Edits to an antibody Fv against an HxlR-type helix-turn-helix protein

The surface covered by the antibody was mostly helical and rich in charged side chains, both acidic and basic, with neighbouring strands and loops at its edges. It belonged to a bacterial protein containing an HxlR-type helix-turn-helix domain.

Target sequence: MENCGFATALRAIEGKWKVDILCELGKAARRFGRLRQAIPLISEKMLAQQLRELEADGLVSRTTYPEIPPKVVYALTERGAALNVAAAALCKWGEEFGGDNKVRPEARVVAAG

Starting Fv: VH: DVQLQESGPSLVKPSQTLSLTCSVTGDSITNNFWSWIRKFPGNRLEYMGYVFSSGNIYYNPSLKSRISITRDTSKNQYYLDLNSVTTEDTATYYCANNYDFYWGQGTLVTVSA VL: DIVLTQSPATLSVTPGNSVSLSCRASQSVRRNLHWYQQKSHESPRLLIKYASTRESGIPSRFRGRGRGTRFRLSINSVETEDFGMYFCQQTKGDLETFGGGTKLEIK

The predicted pose of the binder on its target:
């Protein structure tokens, strides 16, 4: 099933940092510097690369406002927001599966949107 | 739209420092990352380094002992200094925007006695 | 460093025919592979970004394909304005690199 919907979704978040970026953008539209502050272990090169890939996949939009100096803002697209909802479900599954049967980790909440 | 323009001398003597300026209009050099690229007479292209939005610099390791990239955000300019040049540094030098793929027109710099 | 190998080095074609140019990466670049055209005394012109996305204003006869380590640029029905150098570029590595180029020339 090389082209199945699940495989397609996995390729869209392929890479070390894409889930972290999508999670941050689910909270609010952000400028590059705010994203970097929110993900302090990411290098600038890697953040730019991951954002370019997410934009090319239609998950993130990049808007340049014509003020002085020009302001660039990143936000989730509708498709990106939908992917974050699915990712939250996978995160919940992973948290609940990780303990002894039916043991819940305390208070780990995945932020949606 | 974004435009990049290289300026500087077209002739440099061996052992001197090659110094170039990139002037950027239509975007702030603090919004993306900006690079110096050169094309040798044999059509080989080489990234020399780039300045990130934070002001941090990445240098091509092959040039690390001779290269300096700096910027002046108040002028919206960034600069290349290549020390101790030889005739093998003869090339067309470009400034470029890595995120949006914009290139300057290029400036030929000849290193000759 | 990620090495990009372009082939063939030179490709001779009669206008109206179609061609395909190859770029192979020494390690996976996922889709971080871009194609440029460069004519004499001009800056490189972006044709295709992220393996397959045609840049605005680029004719539909230019098409890119590939992922990982193997990439191709196709030009359907080559026109006289298409002759020149073609370069691939990868942007996955810390050091971005270019292929050695393919010269497209009239047969």

All structures and effects described here came from a structure prediction model, and binding was never measured. Binder residues are marked HC for the heavy chain or LC for the light chain and numbered sequentially along each, without an antibody numbering scheme. Residues with no chain label belong to the target.

In the starting model, HC CDR2 gathered around Glu44, while HC Phe33 and LC CDR3 met Lys45. HC CDR3 lay against Arg52 and Arg62, and LC CDR1 reached Glu53 and Asp57. Each candidate was made from the incumbent, the best design up to that point, and compared with it.

Candidate 1. Changing HC serine 53 to glutamate, in CDR2, had a neutral predicted effect. The serine had formed a hydrogen bond with Glu44, whereas the longer glutamate rested against the target's Phe32. A polar contact was exchanged for packing, apparently at even value, and the starting design remained the incumbent.

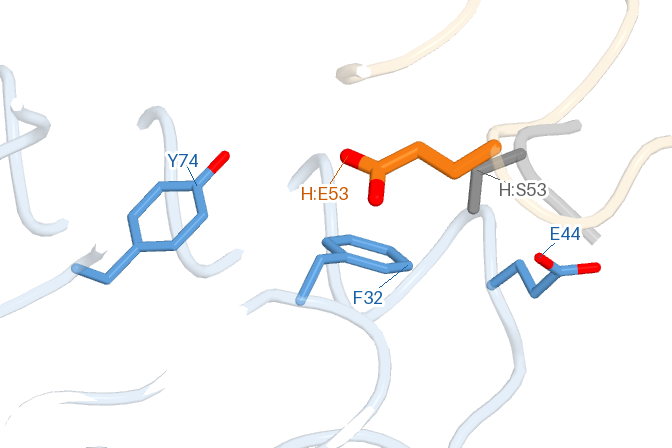
HC serine 53 to glutamate near Phe32, Glu44 and Tyr74, with the old side chain in gray, the new one in orange and target residues in blue. Here and below, any dashes link polar atoms that lie close in one sampled model; the text counts only contacts that most of the models share.

Candidate 2. With HC phenylalanine 33 changed to valine, in CDR1, the design was less likely to bind, by the model. The aromatic ring had lain against Lys45 and Ala48, and without it the Fv could not be placed reliably. Valine is also hydrophobic, but was probably too short to cover the same surface. The edit was dropped.

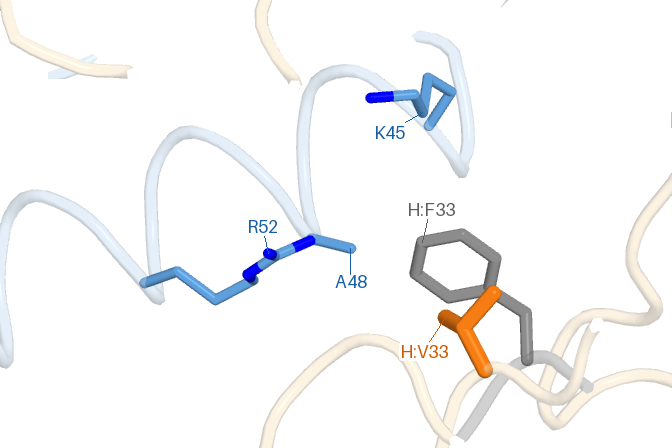
HC phenylalanine 33 to valine, shown with Lys45, Ala48 and Arg52.

Candidate 3. Two edits, HC phenylalanine 52 to asparagine and LC arginine 30 to asparagine, together had a strongly negative predicted effect. HC Phe52, in CDR2, had rested on Glu44 and Lys45, while LC Arg30, in CDR1, had touched Glu14 and formed a salt bridge with Glu53. The candidate had no dependable pose and was set aside. Losing the nonpolar surface, the positive charge or both could have been responsible.

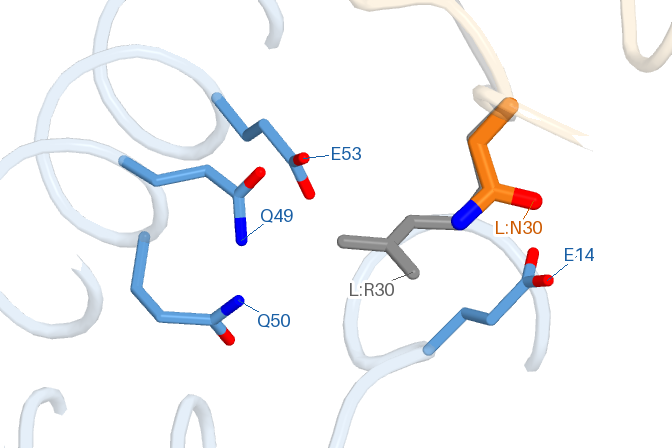
LC arginine 30 to asparagine, overlaid on the earlier design's pose, with Glu14, Gln49, Gln50 and Glu53.

Candidate 4. The modelled interface deteriorated sharply when HC phenylalanine 33 was changed to proline. The ring that had covered Lys45 and Ala48 was gone, and the docking became uncertain. Proline also restricts the backbone and lacks an amide hydrogen, which may explain why it fared worse than valine. The incumbent stayed.

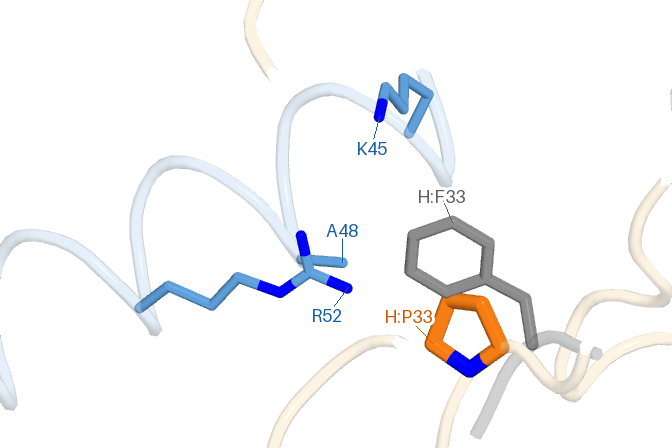
HC phenylalanine 33 to proline beside Lys45, Ala48 and Arg52.

Candidate 5. Editing HC glycine 26 to histidine left the modelled interface essentially unchanged. Neither residue made a consistent contact with the target from this position at the beginning of CDR1, so the added ring seemed to have nothing to act on. It was not carried forward.

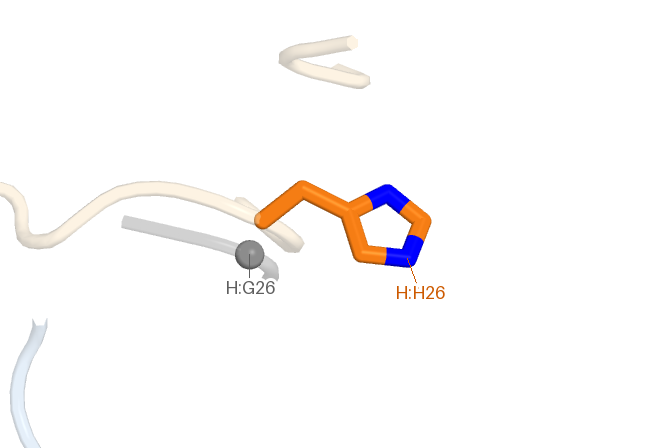
HC glycine 26 to histidine, with no target residue near enough to be drawn.

Candidate 6. Combining HC phenylalanine 52 to methionine with HC asparagine 98 to aspartate improved the modelled interface. HC Met52 kept the packing against Glu44 but gave up that against Lys45. In CDR3, HC Asp98 preserved the backbone hydrogen bond to Arg52 and added salt bridges to Lys45 and Arg52. Nearby, HC Phe33 gained contact with Glu44, and HC Ser53 bonded to that residue through backbone. On the other chain, LC Arg67 lost its salt bridge to Glu14, and LC Thr91 and LC Gly93 lost backbone hydrogen bonds to Lys45. An acid between two basic side chains was a plausible source of the gain, but neither edit was tried alone. Both entered the new incumbent.

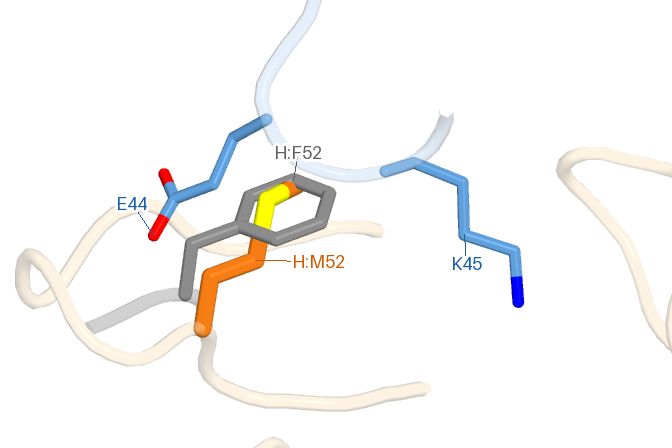
HC phenylalanine 52 to methionine, shown with Glu44 and Lys45.

Candidate 7. HC methionine 52 to histidine made the design much less likely to bind, by the model. The methionine had lain along Glu44, and its replacement left no trustworthy pose. Since phenylalanine had been accommodated here in the starting design, histidine's polarity was a likelier difficulty than its ring shape. HC Met52 was retained.

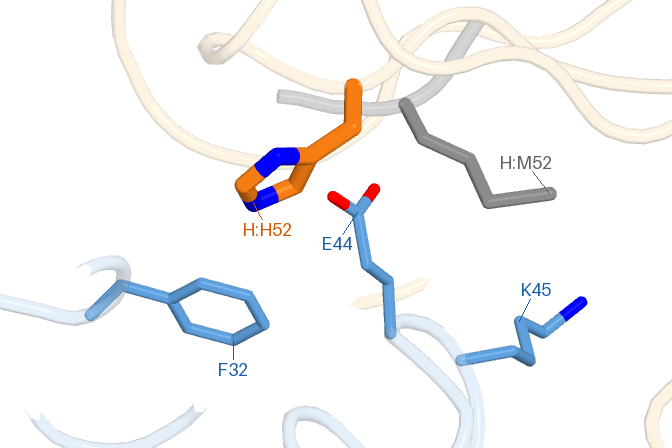
HC methionine 52 to histidine near Phe32, Glu44 and Lys45.

Candidate 8. For HC methionine 52 to phenylalanine together with HC asparagine 56 to serine, the predicted effect was strongly negative. HC Met52 had been in contact with Glu44, while HC Asn56, also in CDR2, had only grazed Arg36 and Glu44. The model could not settle the new complex, and those contacts did not explain so large a loss. Phenylalanine may have fitted poorly alongside HC Asp98, or HC Asn56 may have helped shape the loop. Neither edit was kept.

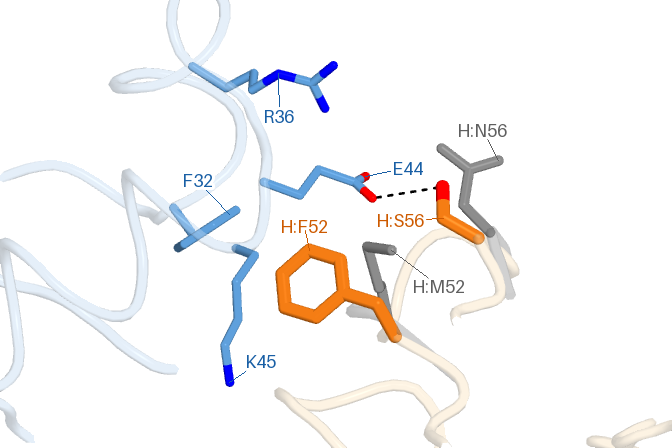
HC methionine 52 to phenylalanine and HC asparagine 56 to serine, with Phe32, Arg36, Glu44 and Lys45.

Candidate 9. Pairing HC phenylalanine 33 to proline with HC methionine 52 to leucine caused a severe deterioration of the modelled interface. Both original residues had touched Glu44, with the ring also covering Lys45 and Ala48, and no reliable pose remained. Proline had already been damaging by itself, so this discarded candidate said little about leucine.

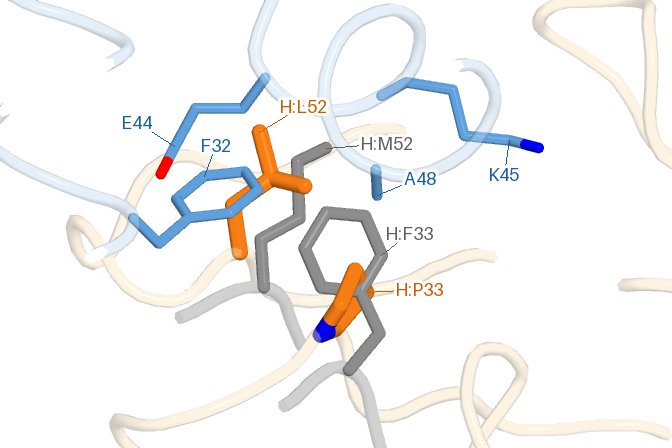
HC phenylalanine 33 to proline and HC methionine 52 to leucine, with Phe32, Glu44, Lys45 and Ala48.

Candidate 10. After HC asparagine 31 was changed to phenylalanine, binding was far less likely, by the model. This CDR1 asparagine had formed a hydrogen bond with the backbone of Pro70 and rested against Val72. Phenylalanine's side chain cannot make that bond and may have been too bulky beside the target's loop. The Fv's placement became uncertain, and the incumbent stood.

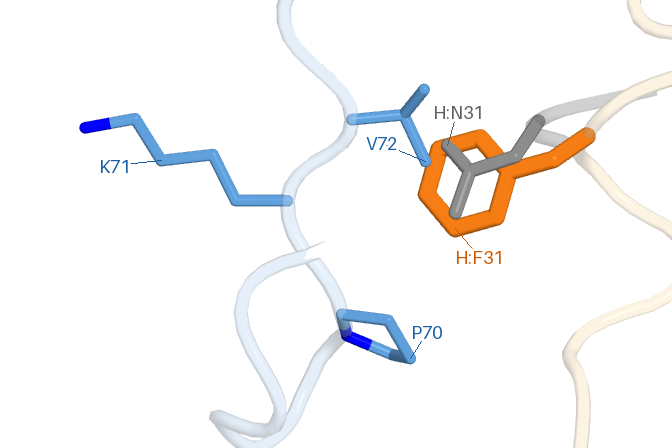
HC asparagine 31 to phenylalanine next to Pro70, Lys71 and Val72.

Candidate 11. HC serine 53 to glutamate, now made alongside HC Met52 and HC Asp98, had a positive predicted effect. The glutamate kept the serine's backbone hydrogen bond to Glu44 and added packing against Phe32, while the framework residue LC Arg67 regained its salt bridge to Glu14. In candidate 1 the same edit had cost a hydrogen bond. Here the bond survived, which probably made the extra packing a net gain. This candidate became the incumbent.

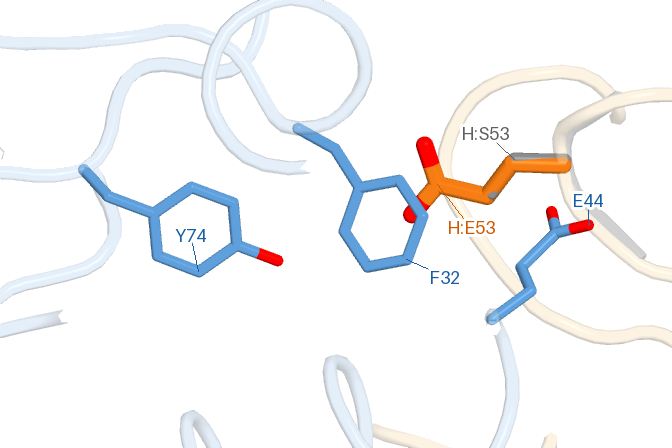
HC serine 53 to glutamate, shown with Phe32, Glu44 and Tyr74.

Candidate 12. The modelled interface improved with LC threonine 53 to isoleucine, in CDR2. Threonine had made no lasting contact, whereas isoleucine reached Ala56. A larger nonpolar side chain likely suited the alanine's methyl group, extending a patch that LC Tyr50 had touched in the starting design. The edit was carried forward.

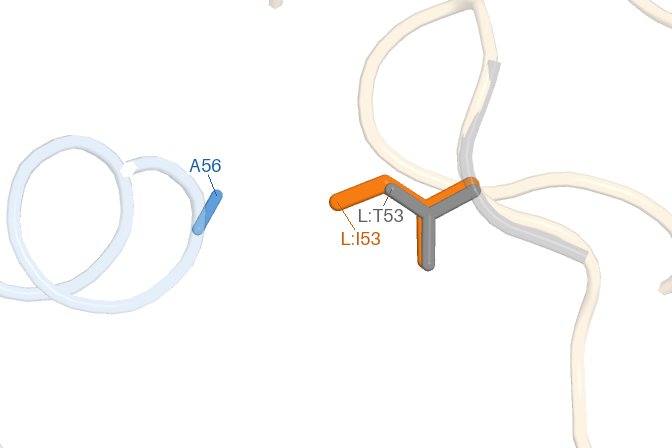
LC threonine 53 to isoleucine beside Ala56.

Candidate 13. Changing HC tyrosine 99 to arginine, in CDR3, had a negative predicted effect. The tyrosine had nestled against Arg52, Glu55 and Arg62 and formed a hydrogen bond with Glu55. Arginine still touched Arg52 and Arg62, but lost the Glu55 contacts and brought its positive charge close to theirs. Repulsion and the missing bond probably both contributed, and the tyrosine stayed.

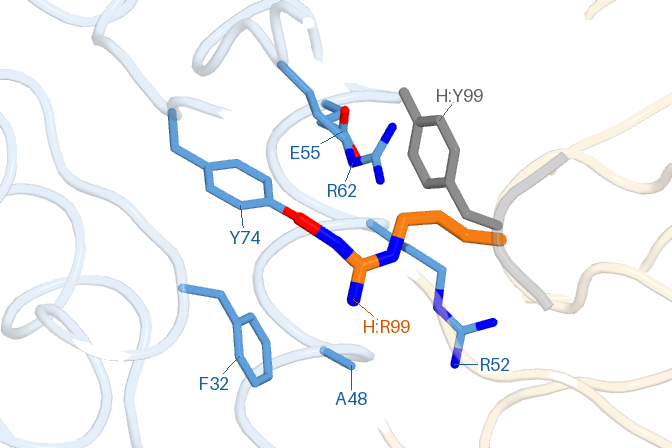
HC tyrosine 99 to arginine among Phe32, Ala48, Arg52, Glu55, Arg62 and Tyr74.

Candidate 14. A design with HC phenylalanine 33 to tryptophan and LC aspartate 94 to glutamate was much less likely to bind, by the model. HC Phe33 had by then been touching Phe32, Glu44, Lys45 and Ala48, while LC Asp94, in CDR3, had only brushed Lys45. No dependable pose emerged. Tryptophan may have overfilled a snug site, although the LC edit could not be cleared of blame. Both were dropped.

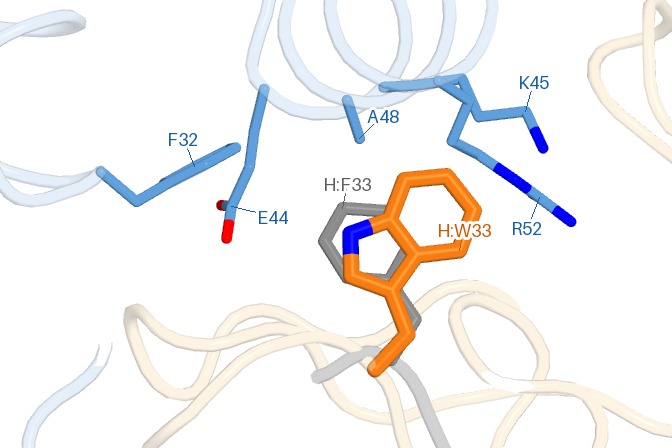
HC phenylalanine 33 to tryptophan, with Phe32, Glu44, Lys45, Ala48 and Arg52.

Candidate 15. With HC phenylalanine 33 to proline and HC serine 54 to arginine, the modelled interface deteriorated greatly. The edits removed the ring's contacts with Phe32, Glu44, Lys45 and Ala48 and replaced a CDR2 serine that had held Glu44 through backbone and side-chain hydrogen bonds. The docking was again unresolved. Proline could have accounted for this alone, leaving the arginine's effect unknown, and the incumbent was unchanged.

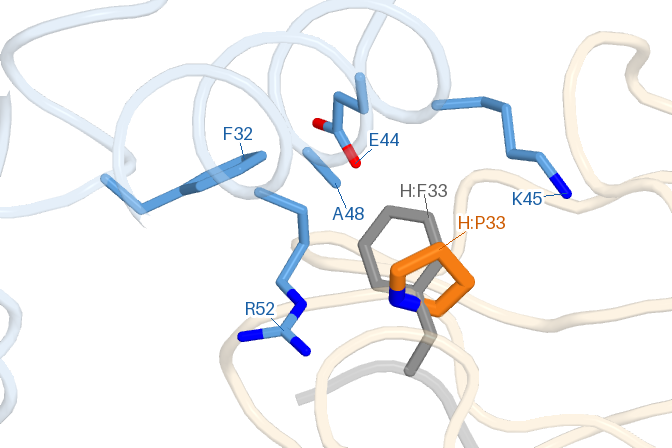
HC phenylalanine 33 to proline, shown with Phe32, Glu44, Lys45, Ala48 and Arg52.

Candidate 16. HC asparagine 32 to aspartate, in CDR1, made the design more likely to bind, by the model. In the incumbent, the asparagine had only skimmed Arg52 and Arg62, whereas aspartate formed a salt bridge with Arg52. Because the two side chains are nearly the same shape, the added negative charge was the likely cause. The edit was kept.

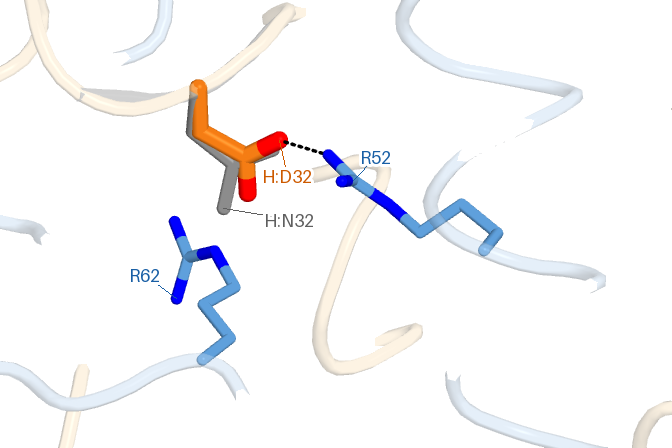
HC asparagine 32 to aspartate near Arg52 and Arg62.

Candidate 16 was the best design overall, carrying HC Asp32, HC Met52, HC Glu53, HC Asp98 and LC Ile53. Its interface was modelled with confidence, and it was predicted to be far more likely to bind than the starting Fv.

Final Fv: VH: DVQLQESGPSLVKPSQTLSLTCSVTGDSITNDFWSWIRKFPGNRLEYMGYVMESGNIYYNPSLKSRISITRDTSKNQYYLDLNSVTTEDTATYYCANDYDFYWGQGTLVTVSA VL: DIVLTQSPATLSVTPGNSVSLSCRASQSVRRNLHWYQQKSHESPRLLIKYASIRESGIPSRFRGRGRGTRFRLSINSVETEDFGMYFCQQTKGDLETFGGGTKLEIK

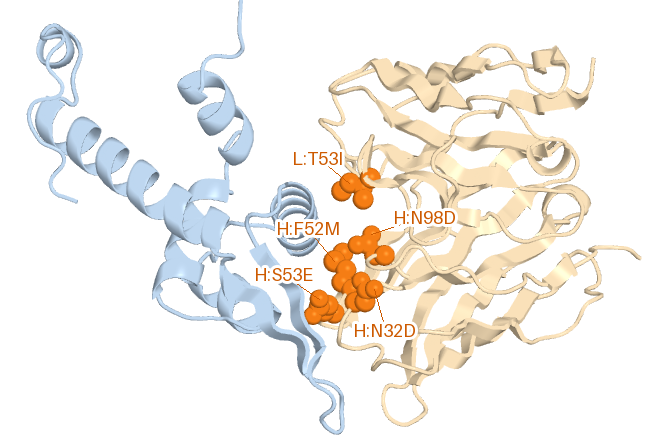
The whole final complex, with the target in pale blue, the binder in pale orange and side chains that differ from the start as orange spheres.

The predictions favored a binder that met Arg52 with short acidic side chains, as HC Asp32 and HC Asp98 did, and placed a neutral aromatic residue, HC Tyr99, among Arg52, Glu55 and Arg62. They favored phenylalanine at HC 33 over the patch formed by Phe32, Glu44, Lys45 and Ala48. Around Glu44, the best model had nonpolar packing from HC Met52 and hydrogen bonds from HC Glu53, HC Ser54 and HC Asn56. At the margins, the preference was for a small polar residue at HC 31 beside Pro70, a side chain at HC 53 long enough to reach Phe32, and a hydrophobic one at LC 53 against Ala56. Salt bridges from LC Arg30 to Glu53, LC Arg31 to Asp57 and LC Glu96 to Lys45 appeared in both the first and last models, though none was tested alone. The predictions argued against valine or proline at HC 33, histidine at HC 52, a bulky ring at HC 31, and positive charge at HC 99 beside the target's arginines.